# A helical minibinder against a bacterial flavodoxin-like domain

The target is a bacterial flavodoxin-like domain-containing protein, or possibly one domain of it. Its site centers on two loops, one strongly hydrophobic and one more mixed, with basic side chains nearby.

Target sequence: MKKALVIYNSKTGKTKSFAENISNFLNENNIDAKAVSIIESKNDDVLNADYIFLGCWTSGLFLILQHPEKVWIEFANTLPDLKNKKVGLFTTYKLATGSMFRNMKKHLNGKIDDVLIEIKSRNNKLDTRNSEKILEFIK

Starting binder, 74 residues in three helices: QSYEEALLVVRISKYLIEIQKKLIKLAEELEGEGKEEAEEAADRHEDVLDRFLELAEEYFKGYSEAEIEALERQ

All structures and effects here come from comparing computed models, and none is measured. Each mutant is compared with the baseline, the best design up to that point.

The two target loops span L61–Q66 and Y93–S99, and the basic residues around them are R102, K120, R122 and R129. The starting binder lays helix 2 along the second loop, while helices 1 and 3 reach L95 and the hydrophobic loop. Changes always refer to binder residues.

## Helix 2 and the target's Y93–S99 loop

Following E54D/F60V, the binder is predicted to bind about as tightly as the baseline, which stays in place. On helix 2, E54 rests against target G98 and S99; the shorter aspartate keeps S99 and forms a salt bridge with R102. V60 meets target I64 just as F60 does, so that contact does not appear to need an aromatic ring.

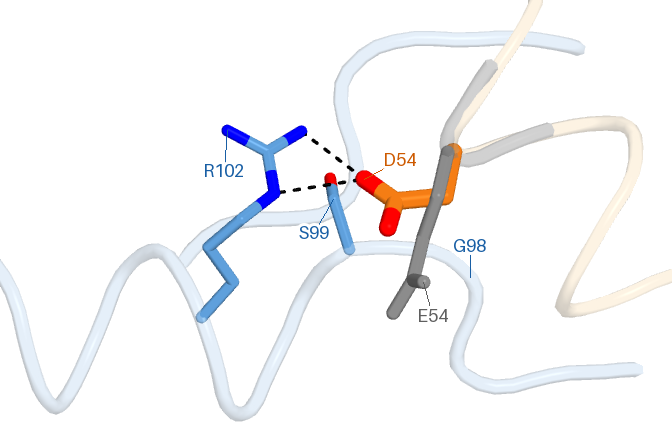
E54D beside target G98, S99 and R102, with the old side chain in gray, the new one in orange and target residues in blue. Each close-up shows one of several predicted models, with close polar atoms joined by dashes; only those that persist from model to model count as bonds in the text.

In the event of D43L/L49W, predicted affinity decreases, and the mutant is dropped. On helix 2, D43 only grazes target R122, while L49 sits against A96. The mutant has no reliable modelled placement, so its contacts are unknown. Tryptophan may be too bulky for the space beside A96, though losing an acid near an arginine could also matter.

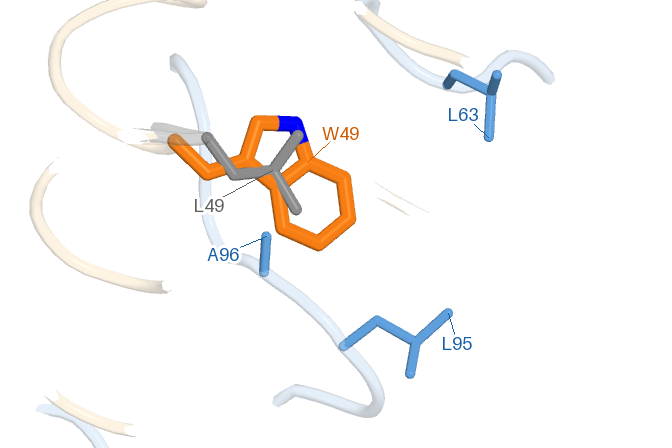
L49W with target L63, L95 and A96.

Consider I24Q/E54K, which tends to leave predicted binding alone and is not kept. On helix 1, I24 brushes target K94, L95 and R122, whereas glutamine hydrogen-bonds to the K94 backbone. K54 retains G98 but not S99, and binder D50 stops packing against G98. The new hydrogen bond may offset these losses, or neither position may matter much here.

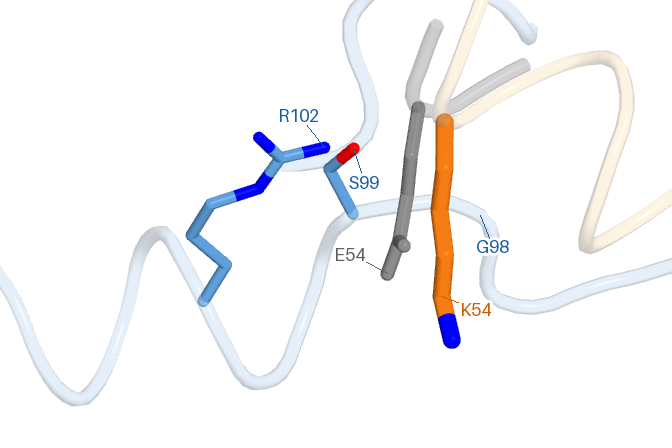
E54K with target G98, S99 and R102.

Following K21V/E46F/L49I, the binder is expected to bind less tightly, so the baseline stands. The model cannot place this mutant with confidence. In the baseline, binder K21 lies against target L95 and L49 against A96, while E46 packs against Y93, hydrogen-bonds to it and pairs with K120 and R122. Phenylalanine cannot reproduce those polar interactions, making E46F the likeliest culprit of the three.

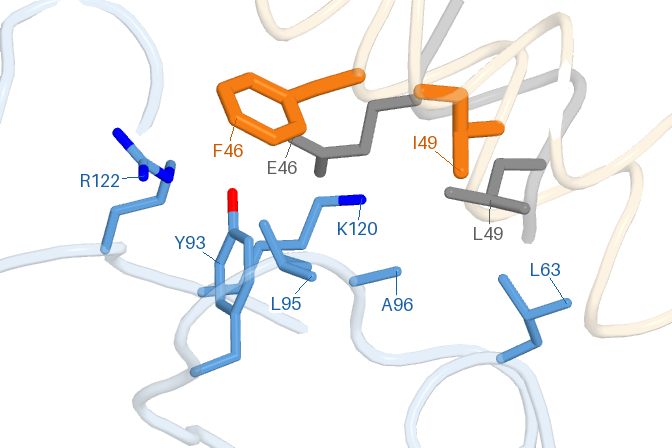
E46F and L49I with target Y93, L95, A96, K120 and R122.

In the event of D50K/E54N, computed affinity falls, and the pair is discarded. Binder D50 hydrogen-bonds to the backbone of target T97 and G98 and to T97 itself, and forms a salt bridge with K120. Lysine cannot accept those hydrogen bonds and would face a like charge. No dependable pose emerges, but the earlier tolerance of aspartate and lysine at 54 points toward D50K.

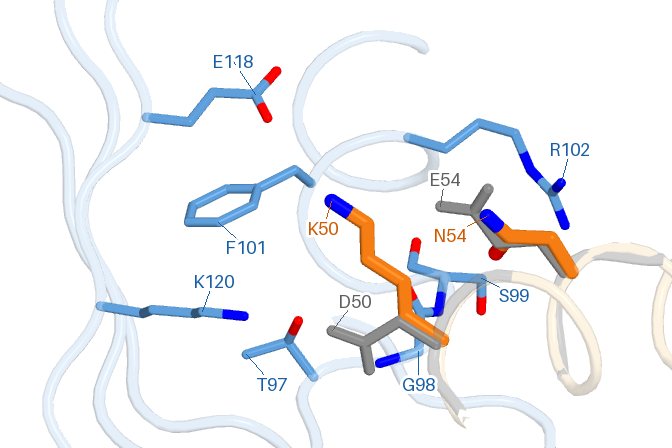
D50K and E54N with target T97, G98, S99, R102 and K120.

## Helix 2 from target R129 to L65

Consider D47K/E58D, which improves predicted binding and becomes the baseline. Position 47 has no lasting target contact as either residue. E58 has none either, but D58 forms a salt bridge with target R102, perhaps because the shorter side chain holds its carboxylate in a more suitable place. Binder Q20 also gains a hydrogen bond to the target L95 backbone, while L53 loses its contact with I64. The salt bridge is a plausible source of the gain, though the two changes are not separated.

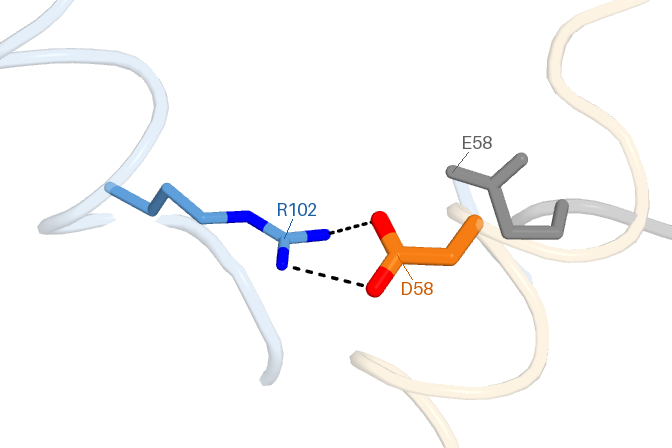
E58D with target R102.

Following D43Y/E57D, the binder is predicted to bind more tightly, and both changes are carried forward. Position 43 trades a salt bridge with target R122 for tyrosine packing against R129, which also pairs with binder E40. E57 contacts target I64, S99, R102 and N103; D57 keeps the S99 hydrogen bond, rests against L65 and hydrogen-bonds to its backbone. Binder Q20 and I24 lose their hold on L95. An aromatic ring against arginine and a short acid against the backbone apparently outweigh what is given up.

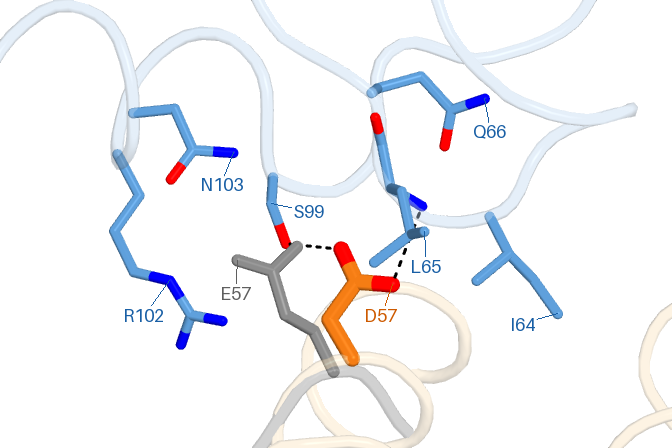
E57D with target I64, L65, S99, R102 and N103.

In the event of D50W/D58K, expected affinity drops sharply, and the baseline is unchanged. The mutant has no trustworthy pose. Tryptophan removes the carboxylate that binds target K120 and the T97–G98 backbone, and lysine puts a positive charge where D58 pairs with R102. Either could be responsible, but both mutants that replace D50 fare poorly.

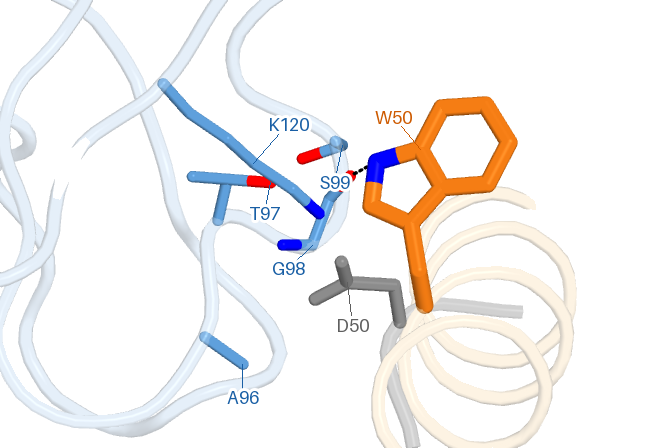
D50W with target A96, T97, G98, S99 and K120.

Consider E40F/L53N, which greatly worsens predicted binding and is set aside. Binder E40 can no longer pair with target R129, and L53, which lies against G98, becomes small and polar. Glycine leaves a bare stretch of backbone that leucine may cover better than asparagine can. With no credible model of the complex, the two effects cannot be told apart.

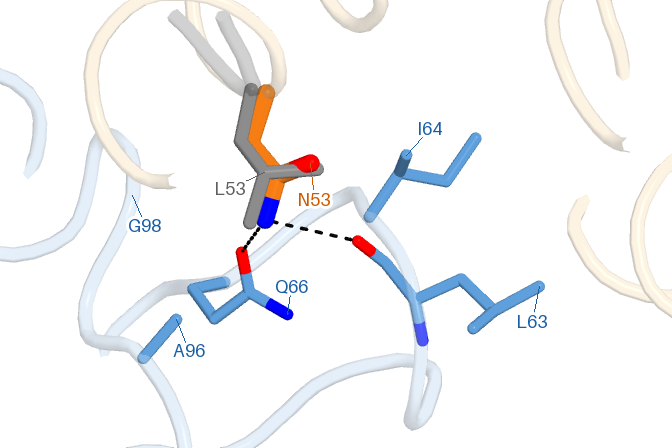
L53N with target L63, I64, A96 and G98.

Following S13A/Y43D/D57E, the binder is expected to bind less tightly, and the mutant is not kept. It restores the original residues at 43 and 57, while position 13 on helix 1 loses a faint contact with target I64. D43 returns to R122, and E57 regains R102 but lacks the hydrogen bond to the L65 backbone. Binder Q20 and I24 recover L95 and E46 recovers R122, yet both the Y43 and E40 contacts with R129 vanish. This supports the value of Y43 and D57 as a pair.

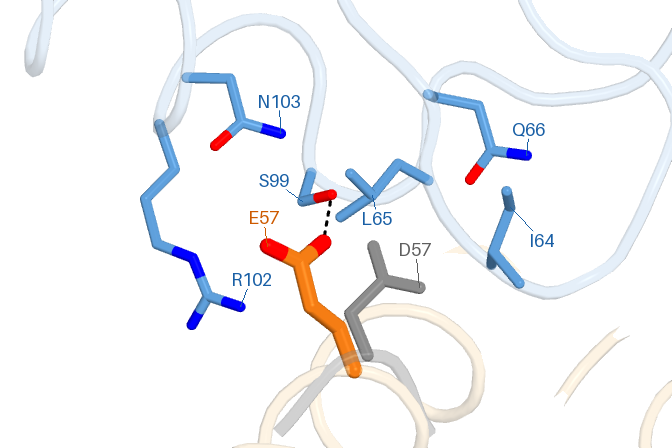
D57E with target I64, L65, S99, R102 and N103.

In the event of L53W/D57L, predicted affinity decreases steeply, so neither change is retained. The binder's position on the target becomes uncertain. Leucine at 57 could still touch target L65, but cannot hydrogen-bond to its backbone or to S99. Tryptophan at 53 may also crowd the space over G98.

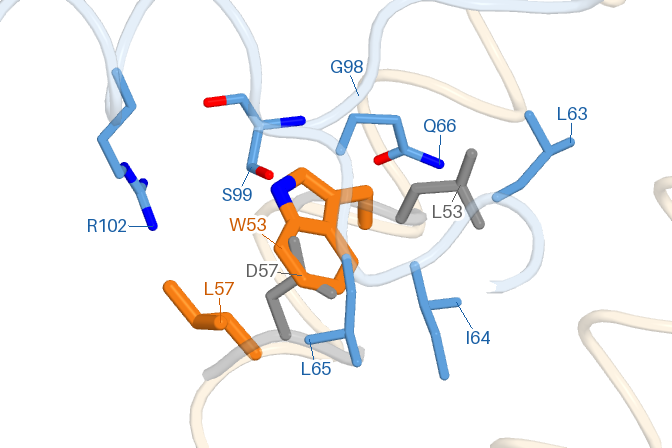
L53W and D57L with target L63, I64, L65, G98 and S99.

Consider Q20N/L53M/D58Q, which leaves computed binding much weaker and is dropped. Binder Q20 only skims target L95, L53 covers G98, and D58 supplies a salt bridge to R102 that neutral glutamine cannot make. No reliable pose shows which matters most. Small polar, large aromatic and flexible residues at 53 all appear in much weaker mutants, which hints that leucine's shape suits the spot.

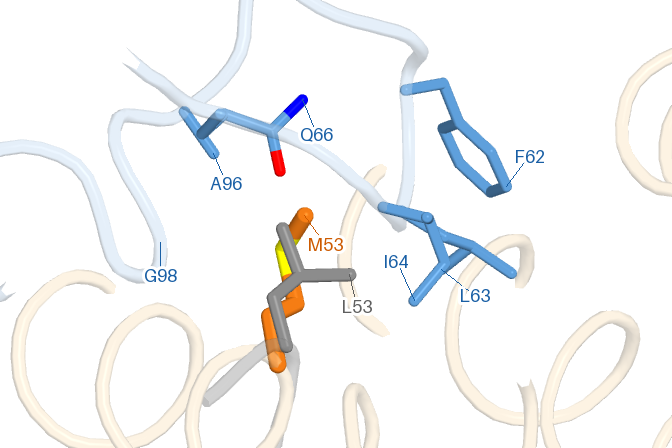
L53M with target L63, I64, A96 and G98.

## The three helices around target F62, L95 and R102

Following I17F/E40D/E72R, the binder is predicted to bind as tightly as the baseline, which remains. On helix 1, F17 exchanges isoleucine's contact with target L63 for F62, L95 and A96, and binder L53 regains I64. D40 hardly reaches R129, losing the salt bridge, while on helix 3, R72 grazes F62 and L63 where E72 grazes F62. Added packing may balance the lost charge pair.

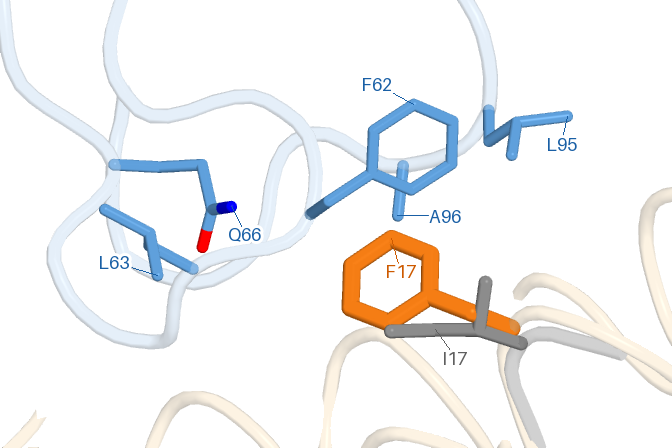
I17F with target F62, L63, L95 and A96.

In the event of K21Q/E54Y, modelled affinity falls a long way, and the pair is discarded. Q21 still lies against target L95. Y54 keeps the backbone hydrogen bond this position makes with R102, but packs against R102 in place of S99. Binder D50 and L53 both stop packing on G98 and E40 loses R129, although Y43 gains a hydrogen bond to R129 and D57 packs against S99. The bulky ring may push helix 2 off the loop.

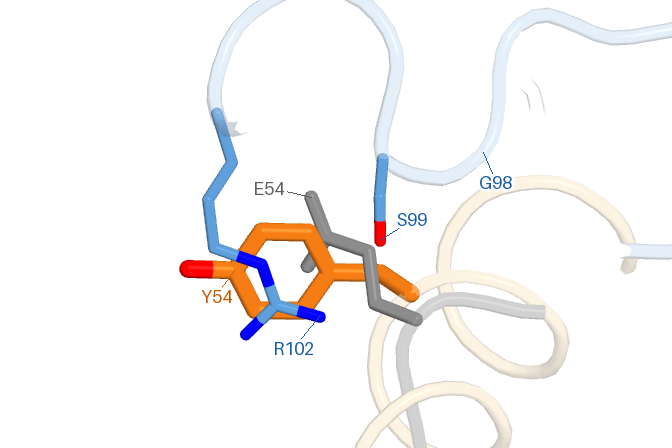
E54Y with target G98, S99 and R102.

Consider S13A/I17A/E72L, which greatly improves predicted binding and becomes the baseline. L72 packs against target L61 and F62, a better chemical match than glutamate. A17 contacts F62 where I17 contacts L63, and position 13 shifts its light touch from I64 to F62. Binder K14 also meets F62 and Q20 returns to L95, while D50 loses a hydrogen bond to T97. The smaller side chains may let F62 settle between helices 1 and 3, but no single change can be credited.

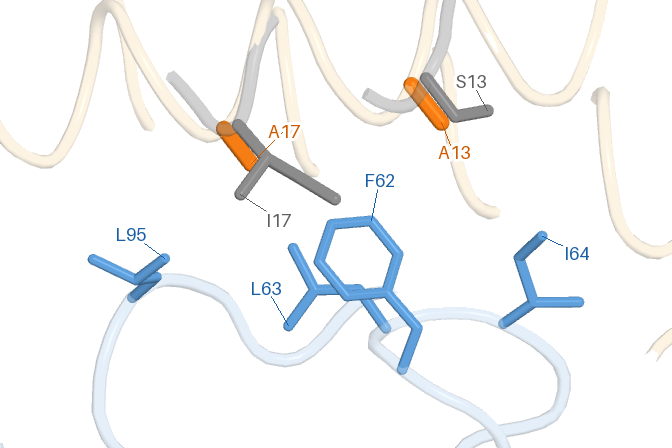
I17A and S13A with target F62, L63, I64 and L95.

Following Y43D/L72K, the binder is expected to bind far less tightly, so the baseline holds. K72 keeps target F62 but loses L61; binder A17 also loses F62, and I68 loses L61. D43 forms a salt bridge with R129, but the tyrosine packing and the E40 bridge are gone. A charged residue at 72 probably loosens the hydrophobic cluster, though Y43D may share the blame.

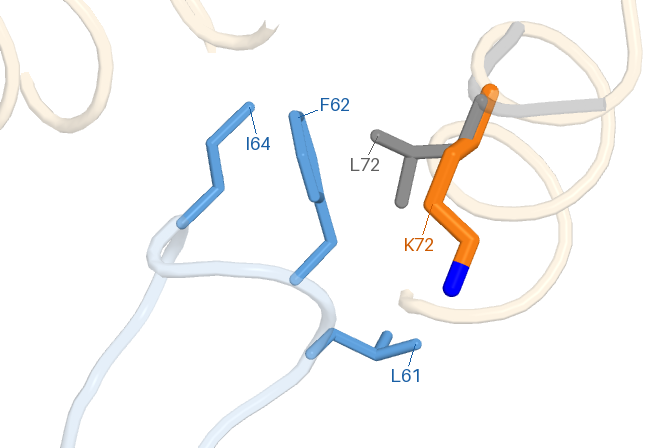
L72K with target L61, F62 and I64.

In the event of E18S/K21A/E29K, predicted affinity stays put, and the changes are not adopted. Positions 18 and 29 on helix 1 make no sustained target contact before or after. A21 only brushes target L95, so the lysine's packing seems dispensable. That also makes E54Y the more likely cause of the loss with K21Q/E54Y.

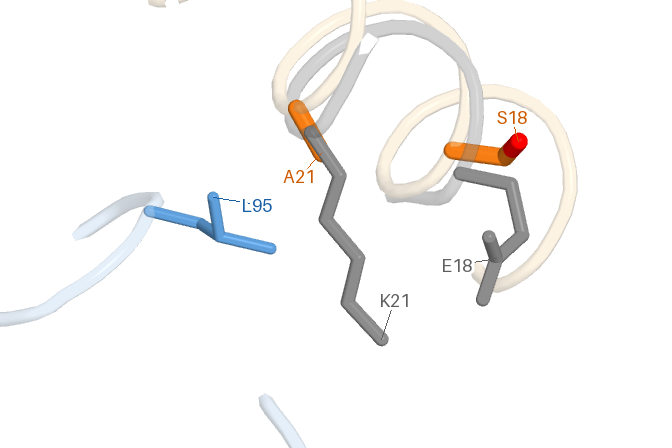
K21A and E18S with target L95.

Consider E54R/D57E, which strongly worsens predicted binding and is dropped. R54 lies against target G98 and S99 but loses the backbone hydrogen bond with R102. E57 keeps its L65 packing and S99 hydrogen bond and adds one to N103, yet again misses the L65 backbone. Binder K14 and A17 lose F62, with A17 moving to L63, which suggests the whole binder shifts. Since lysine at 54 is tolerated in the starting design, charge alone is an unconvincing explanation.

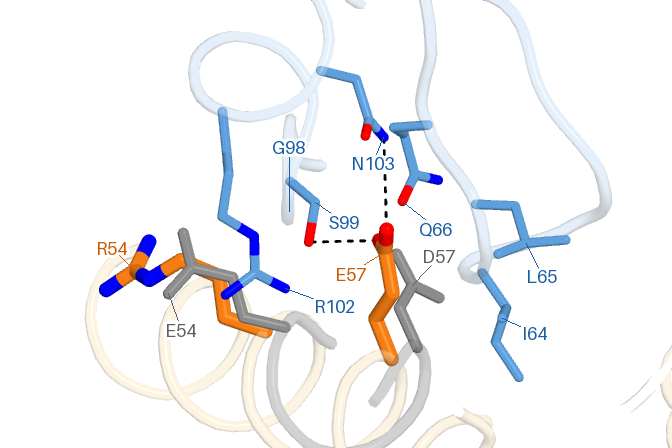
D57E and E54R with target L65, G98, S99, R102 and N103.

Following I12T/E65K, the binder is predicted to bind about as tightly as the baseline, which is kept. Position 12 on helix 1 has no stable target contact either way. On helix 3, K65 rests against target L61 just as E65 does, probably through the aliphatic portion both share. Binder Q20 loses L95 without evident cost.

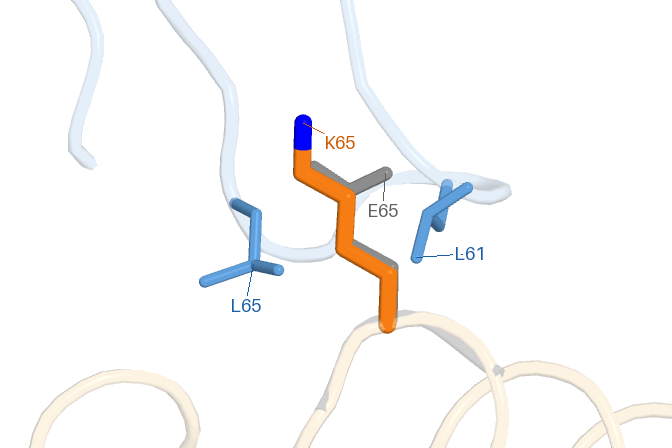
E65K with target L61 and L65.

## The whole interface

The best design carries S13A/I17A/D43Y/D47K/E57D/E58D/E72L. It has a confidently modelled interface and is predicted to bind far more tightly than the starting binder.

Final sequence: QSYEEALLVVRIAKYLAEIQKKLIKLAEELEGEGKEEAEEAAYRHEKVLDRFLELADDYFKGYSEAEIEALLRQ

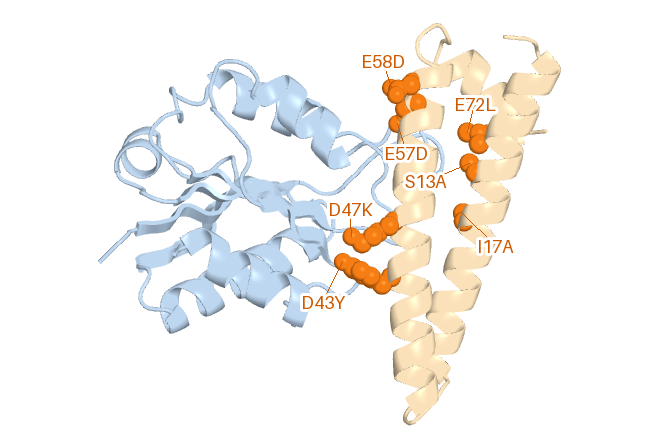
The final complex, with the target in pale blue, the binder in pale orange and side chains that differ from the start as orange spheres.

## What this target wants

The predictions favor a binder with well-placed acids along helix 2, although each preference is inferred from changes made in groups. Binder E46 serves target Y93 and K120, D50 serves K120 and the T97–G98 backbone, and D58 pairs with R102. At 57, aspartate is favored over glutamate, apparently because it hydrogen-bonds to the L65 backbone. Binder E40 and Y43 together engage target R129.

Between the acids, the models favor leucines at binder 49 and 53, over target A96 and G98. The hydrophobic L61–L65 loop is best met by binder L72, I68 and a nonpolar residue at 60, with alanines at 13 and 17 beside target F62. Binder positions 12, 18, 21, 29 and 65 look more permissive.

The predictions argue against removing the acids at 46, 50, 57 or 58, placing tryptophan at 49 or 53, using tyrosine or arginine at 54, and returning a charge to 72. They favor side chains that sit close to the two loops without crowding them.